Changes to a minibinder against a DUF222 domain-containing protein

The target was a DUF222 domain-containing protein from Actinomycetes, possibly a single domain of it.

Target sequence: MAAFDAIEAAVGQAAESHCATWATNDKFAVLERVERVRRMLPALEHPVINALARDAAPHELGGKLSHALAERTLISRAEAARRVGAAADLGPRVGLTGQPLPPLLAAAAAAQRAGELGGEQVAVIRRFYHQLPGCIDAPTREHTHTLLADHGRRFRPEQLSALATTLTDCLNPDGTYRDADRALTLGPQQGTRRLDHPQKPPRATPMDPARFVAFTFDRRILSRL

Starting binder sequence: GKEEILEFLDELEEKAKEQGKLTPMIKRLIDIMRKKVRESNFSDEEVKELLEKMKEKVKEKMENGGEVDLELVTDILAEIIAANS

The predicted pose of the binder on its target:
Amino acid sequence: MAAFDAIEAAVGQAAESHCATWATNDKFAVLERVERVRRMLPALEHPVINALARDAAPHELGGKLSHALAERTLISRAEAARRVGAAADLGPRVGLTGQPLPPLLAAAAAAQRAGELGGEQVAVIRRFYHQLPGCIDAPTREHTHTLLADHGRRFRPEQLSALATTLTDCLNPDGTYRDADRALTLGPQQGTRRLDHPQKPPRATPMDPARFVAFTFDRRILSRL
Amino acid sequence: GKEEILEFLDELEEKAKEQGKLTPMIKRLIDIMRKKVRESNFSDEEVKELLEKMKEKVKEKMENGGEVDLELVTDILAEIIAANS
Repeated sequence: MAAFDAIEAAVGQAAESHCATWATNDKFAVLERVERVRRMLPALEHPVINALARDAAPHELGGKLSHALAERTLISRAEAARRVGAAADLGPRVGLTGQPLPPLLAAAAAAQRAGELGGEQVAVIRRFYHQLPGCIDAPTREHTHTLLADHGRRFRPEQLSALATTLTDCLNPDGTYRDADRALTLGPQQGTRRLDHPQKPPRATPMDPARFVAFTFDRRILSRL
Repeated sequence: GKEEILEFLDELEEKAKEQGKLTPMIKRLIDIMRKKVRESNFSDEEVKELLEKMKEKVKEKMENGGEVDLELVTDILAEIIAANS
């Protein structure tokens, strides 16, 4: 709670700035800083949402998690559902034996925490990942999502969508996928985790948020906003 | 003009073949890049700028002992997408 008090105070102080005296380049620099902060904020909620999905008793929610989230935060049910889905993909996970697991989309999650991917770029990457045919193996899914996350730092959402569409087409150009084509695309099984997943991997239980969020949002970084 | 970009893509494909890295996916990516280039209306200045960026990507990759792989081909595709925007 103290960290959020500091964030709110820093936002309040920044809002007192008088932009009329700034040069044009300084005005754009501030807009870029605001966008970076906006892009970092979703990562704050992902461990919390995932902990609620894992640990909250049904009676504590009073129904679906997305409906409870919408009621408590006064956002639309559609937006709450989008945030719950995003947390499932980008937040920390917990395996069946209780072991911590990285986010499903680790590269995109890291870039989002750094303020390098906006919500629309993240949506492009999530759609790409979930549209991949079930026969495409985990190393290929990881490699291609990482390439999209890397390029998402420099692209507007429509440009990133063009890249994602091209990669999708190249992975399954005629609707048929062969193991030989998959193997050539990946190369040898280099350090790959064998997940023994079905064609569509099941969602793992989200990781304890306290462990993960504390590493991401150092108070020293926040005090510089 | 854009024929210079198409020649670069031909050389990229040949390099991939020489390295034994011309997988079906890499081939399809290069073919899609050719299509995007043919459909584009690049100015002479845009062609020059795009070629410089594409050559730099290949140079960086080869100086580190790298191969024509998915990362390099995707980097080049990204430059073509950026030039069309």

All structures and outcomes described here were predicted by computer, and none was measured in an experiment.

Trial 1 made the change M25L in the binder's second helix, where methionine lay against target residues C170 and L171. The variant outperformed the starting design in silico and became the running best, so M25L was carried forward. Leucine kept the same partners while the binder shifted on the target. It is just as suited to a nonpolar surface but less flexible than methionine, so it may have settled into this patch at a lower cost.

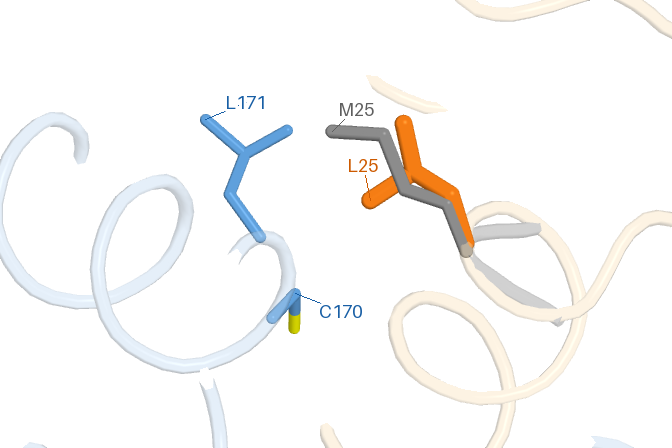
M25L beside target C170 and L171, with the old side chain gray, the new one orange and target residues blue. The close-ups each come from a single predicted structure, whose polar contacts are dashed; a bond that most other predictions lack is treated as absent in the text.

Trial 2 introduced L29I one turn along the same helix, where leucine touched target C170. Predicted affinity was about level with the running best, and the change was not kept. Isoleucine also reached C170, which suggested that this contact could accept either branching pattern in a hydrophobic side chain of this size.

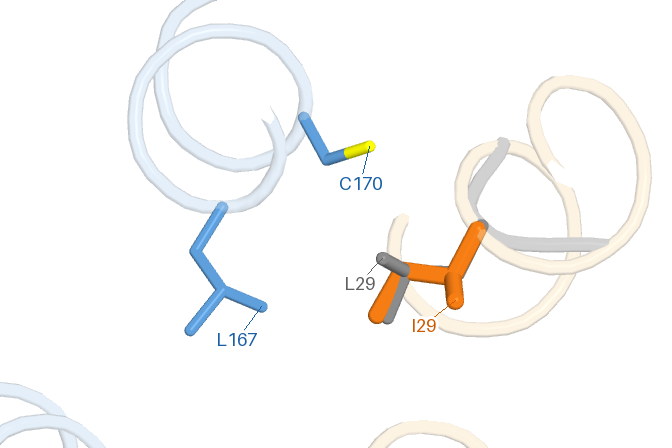
L29I shown with target L167 and C170.

Trial 3 tested I81W in the binder's fourth helix, where isoleucine nestled against target F155, A162 and L163. The variant underperformed the running best in silico by a wide margin. Tryptophan still touched F155 and L163, but it traded A162 for T166, and the binder adopted a different orientation. The large indole ring probably did not fit the space that isoleucine had occupied.

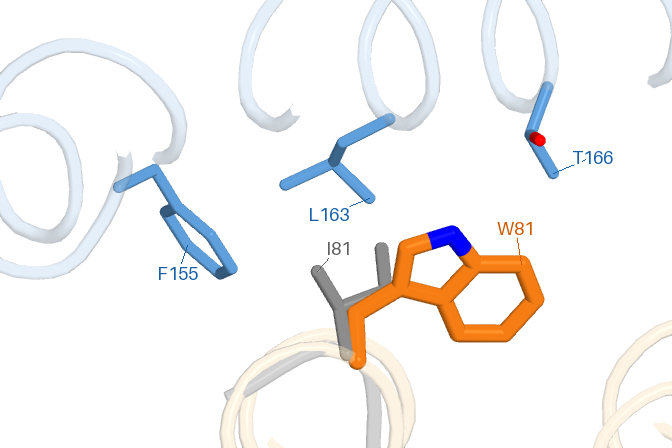
I81W shown with target F155, L163 and T166.

Trial 4 made N84Q near the end of the fourth helix, where asparagine had no lasting contact with the target. Predicted affinity hardly moved, and the running best stood. Glutamine found no regular partner either, so lengthening this polar side chain seemed to add nothing to the interface.

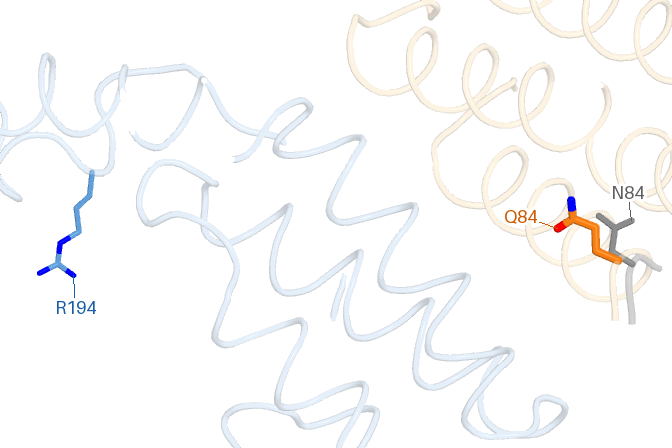
N84Q shown with target R194.

Trial 5 returned to the binder isoleucine that touched target F155, A162 and L163, this time with I81Y. Predicted affinity was lower than that of the running best. Tyrosine retained those neighbors and also met target T166, forming a hydrogen bond to it, but the binder again sat differently. Both aromatic replacements had lost ground, the larger one more severely, which pointed to a limit on bulk here. An added hydrogen bond did not guarantee a better design.

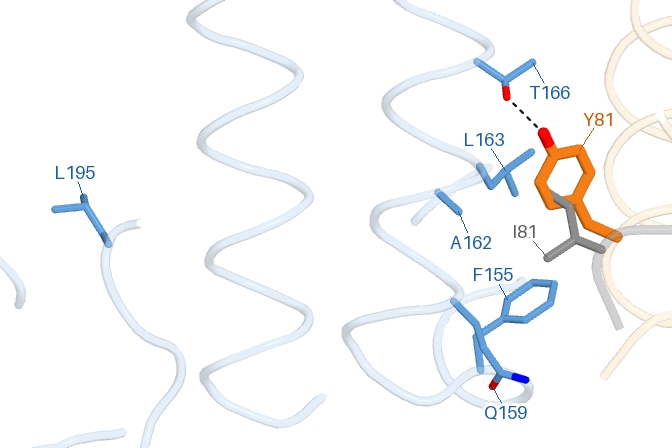
I81Y among target F155, Q159, A162, L163, T166 and L195.

Trial 6 placed D31F in the second helix, replacing an aspartate that did not consistently touch the target. The variant performed on a par with the running best in silico and was set aside. Phenylalanine made no sustained contact either. A hydrophobic ring generally helps binding when it is buried against a partner, and this one apparently found none.

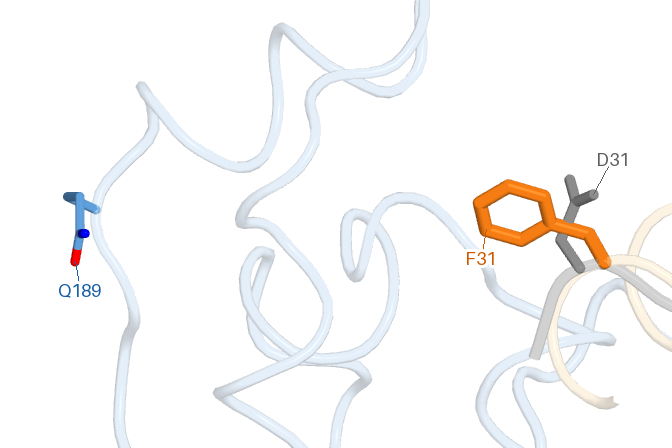
D31F shown with target Q189.

Trial 7 tried N84R, again at the binder asparagine that lacked a regular target partner. Predicted affinity was essentially unchanged, so asparagine stayed. Despite its reach and positive charge, arginine did not engage the target. Together with the glutamine result, this suggested that the position had little influence on the interface.

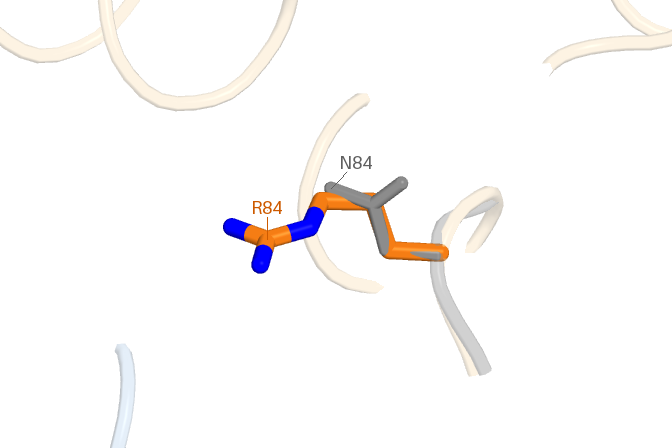
N84R, with no target residue near enough to be drawn.

Trial 8 made R28E in the second helix. The arginine had formed a hydrogen bond to the backbone of target C170 and rested against C170, P173 and Y177. Predicted affinity was far lower than for the running best. Glutamate still touched C170, but the hydrogen bond and the other contacts were gone. Arginine can donate a hydrogen bond to a backbone carbonyl, whereas the shorter, negatively charged glutamate cannot. That probably contributed, although this trial could not separate the effects of bonding, length and charge.

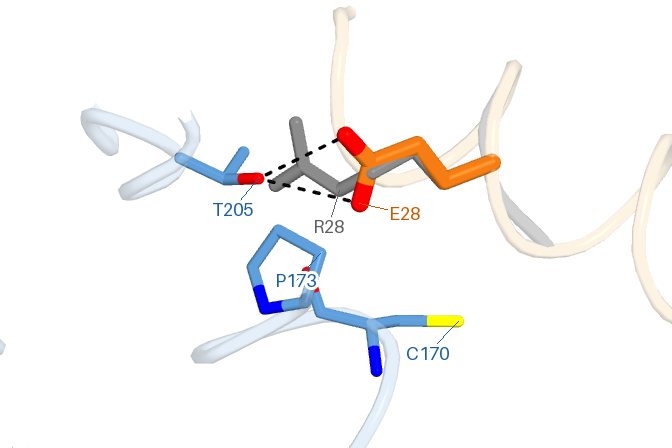
R28E shown with target C170, P173 and T205.

Trial 9 introduced L77F in the fourth helix, where leucine sat against target L163 and T166. In silico, the variant heavily underperformed the running best. Phenylalanine touched the same residues from a shifted position, so the contacts alone did not explain the loss. One possibility was that a broad, rigid ring fitted poorly between the binder and target helices.

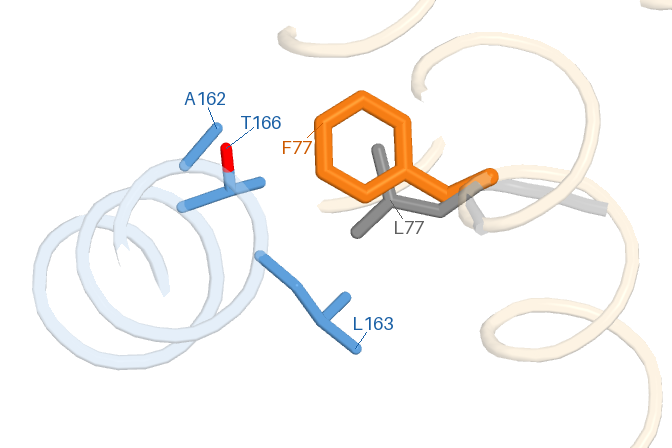
L77F beside target A162, L163 and T166.

Trial 10 tested E39H farther along the second helix, at a glutamate with no persistent target contact. The variant roughly matched the running best in silico and was not retained. Histidine also stayed out of the interface, which probably explained why removing the negative charge mattered so little.

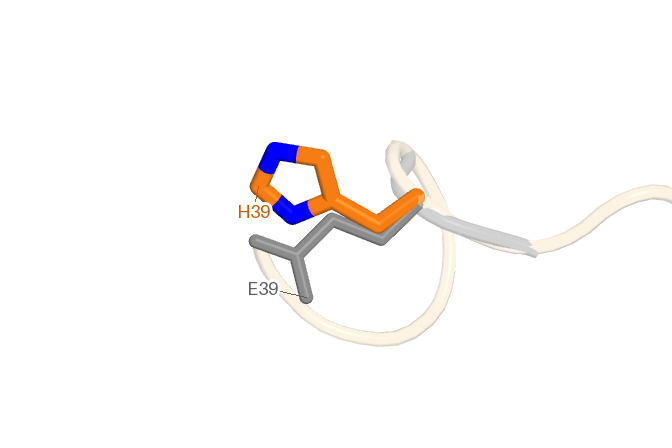
E39H, with no target residue close enough to show.

Trial 11 made L70R in the fourth helix, where leucine leaned on target H143 and L147. Predicted affinity was much lower than that of the running best. The variant could not be placed reliably on the target, so no new contacts could be described. A likely cause was the arrival of a charge at a spot that relied on nonpolar packing, since drawing a charged group out of water is costly.

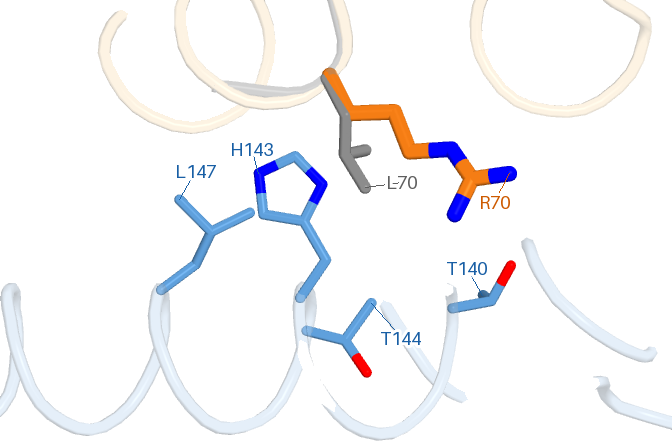
L70R overlaid on the earlier design's pose, with target T140, H143, T144 and L147.

Trial 12 used E79D to shorten a fourth-helix glutamate that formed a salt bridge with target R154. Predicted affinity stayed about the same, and glutamate was retained. Aspartate preserved the salt bridge, while nearby binder D75 lost its hydrogen bond to target H151 and simply rested against that residue. Either acid appeared able to pair with R154, given some adjustment of the binder.

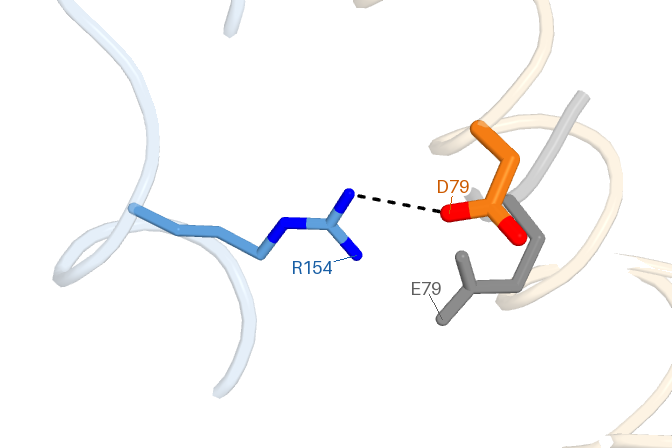
E79D beside target R154.

Trial 13 introduced I30L in the second helix, where isoleucine had no stable contact with the target. The variant neither outperformed nor underperformed in silico, leaving the running best in place. Leucine likewise made no regular contact, and the binder seemed to tolerate this exchange of similar side chains.

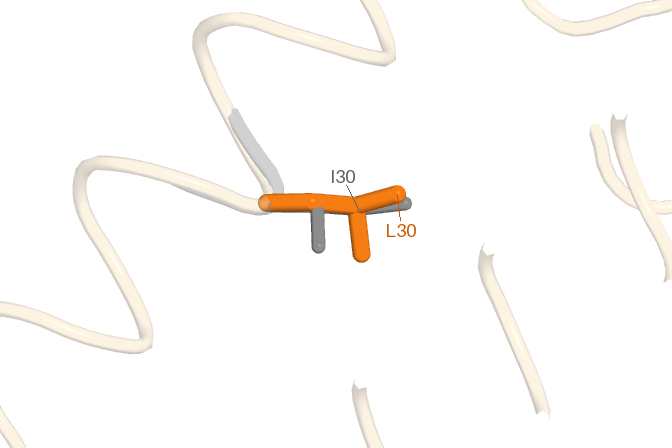
I30L, with no target residue within drawing distance.

Trial 14 made I32A in the second helix, where isoleucine pressed against target T166 and C170. Predicted affinity was higher, and the design carrying M25L+I32A became the running best. Alanine only grazed those target residues, so its own contacts did not account for the gain. The binder shifted, and removing bulk may have let the surrounding residues fit more comfortably. Alanine also favors a helix more than isoleucine does, which could have helped.

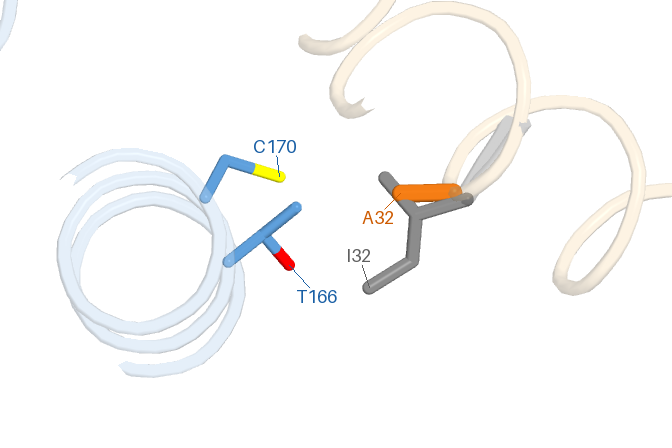
I32A beside target T166 and C170.

Trial 15 placed E11W in the binder's first helix, at a glutamate without a consistent target partner. The variant was about even with the new running best in silico and was not carried forward. Tryptophan did reach target M207 and F212, outside the main binding site. These contacts may have been too peripheral to matter, or their benefit may have been offset elsewhere.

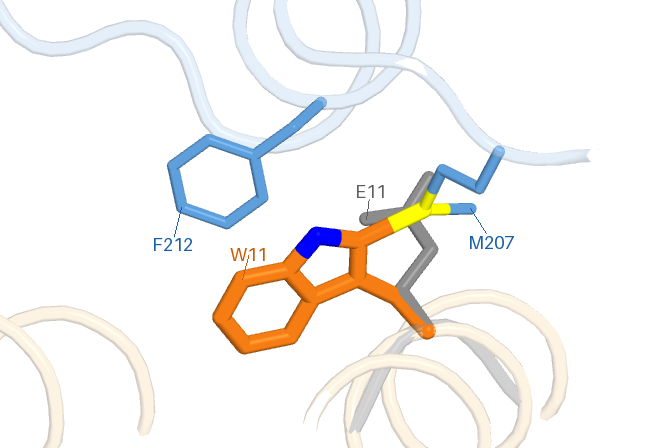
E11W beside target M207 and F212.

Trial 16 tested V58M in the third helix, where valine made no sustained contact with the target. Predicted affinity was comparable to that of the running best, so valine remained. The longer methionine did not establish a contact either, and the binder apparently accommodated it without benefit.

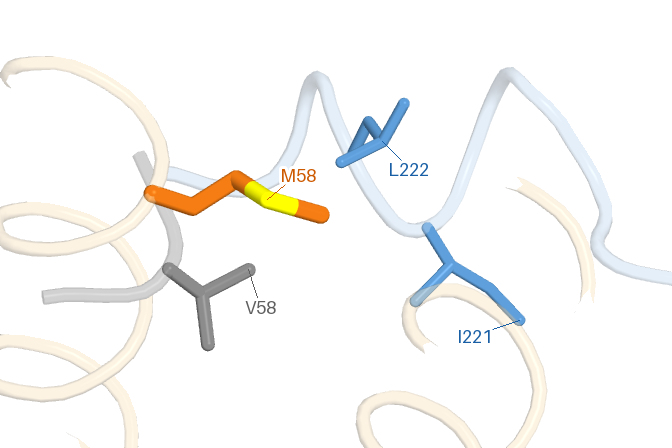
V58M shown with target I221 and L222.

Trial 17 made E14I in the first helix, replacing a glutamate that did not regularly meet the target. There was no appreciable difference in predicted affinity, and the running best was kept. Isoleucine also lacked a target partner, so the extra hydrophobic surface presumably had nothing to bind.

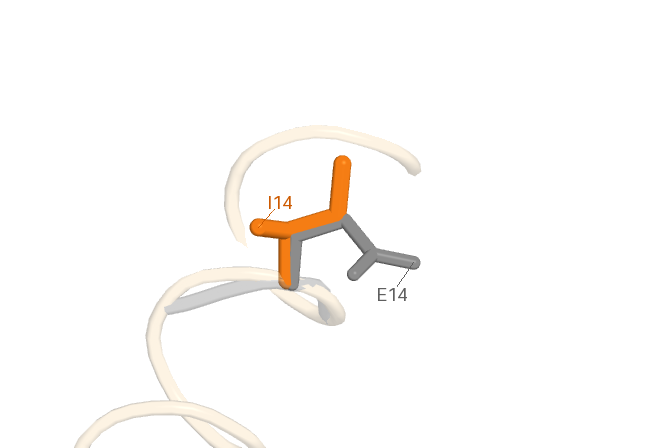
E14I, with no target residue close enough to appear.

The best design overall carried M25L+I32A. It outperformed the starting design in silico by a large margin, and its interface was predicted with confidence.

Final binder sequence: GKEEILEFLDELEEKAKEQGKLTPLIKRLIDAMRKKVRESNFSDEEVKELLEKMKEKVKEKMENGGEVDLELVTDILAEIIAANS

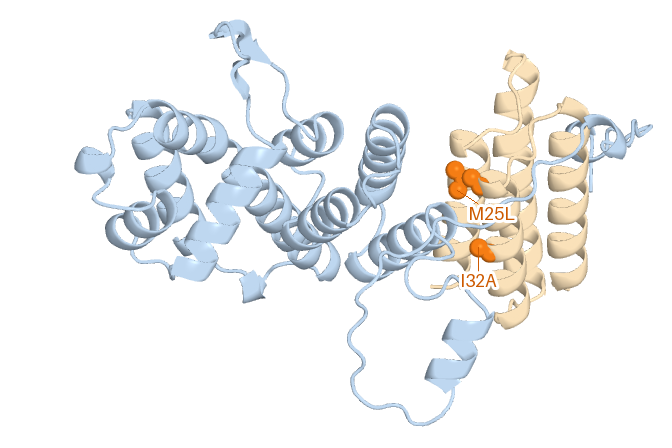
The whole final complex, with the target pale blue, the binder pale orange and the side chains changed by M25L+I32A as orange spheres.

Against this target, the predictions favored an interface carried by the binder's second and fourth helices, with aliphatic side chains of moderate size at the key positions. On the second helix, they preferred leucine to methionine at position 25, against target C170 and L171, and accepted leucine or isoleucine at 29. They favored arginine at 28, bonded to the backbone of target C170, and a small alanine at 32. Binder K36 also touched target T166 in the final design.

On the fourth helix, the predictions favored binder L70 against target H143 and L147, binder L77 against target L163 and T166, and binder I81 against target F155, Q159, A162 and L163. Either acidic residue served at binder position 79, opposite target R154. Binder E71, T74 and A78 added packing, and binder D75 formed a hydrogen bond to target H151, though none of these was varied.

The changes to avoid, according to the predictions, were aromatic rings at binder positions 77 and 81, arginine at 70 and glutamate at 28. Changes outside the main interface brought no predicted gain, and both improvements came from adjusting side chains that already faced the target around C170.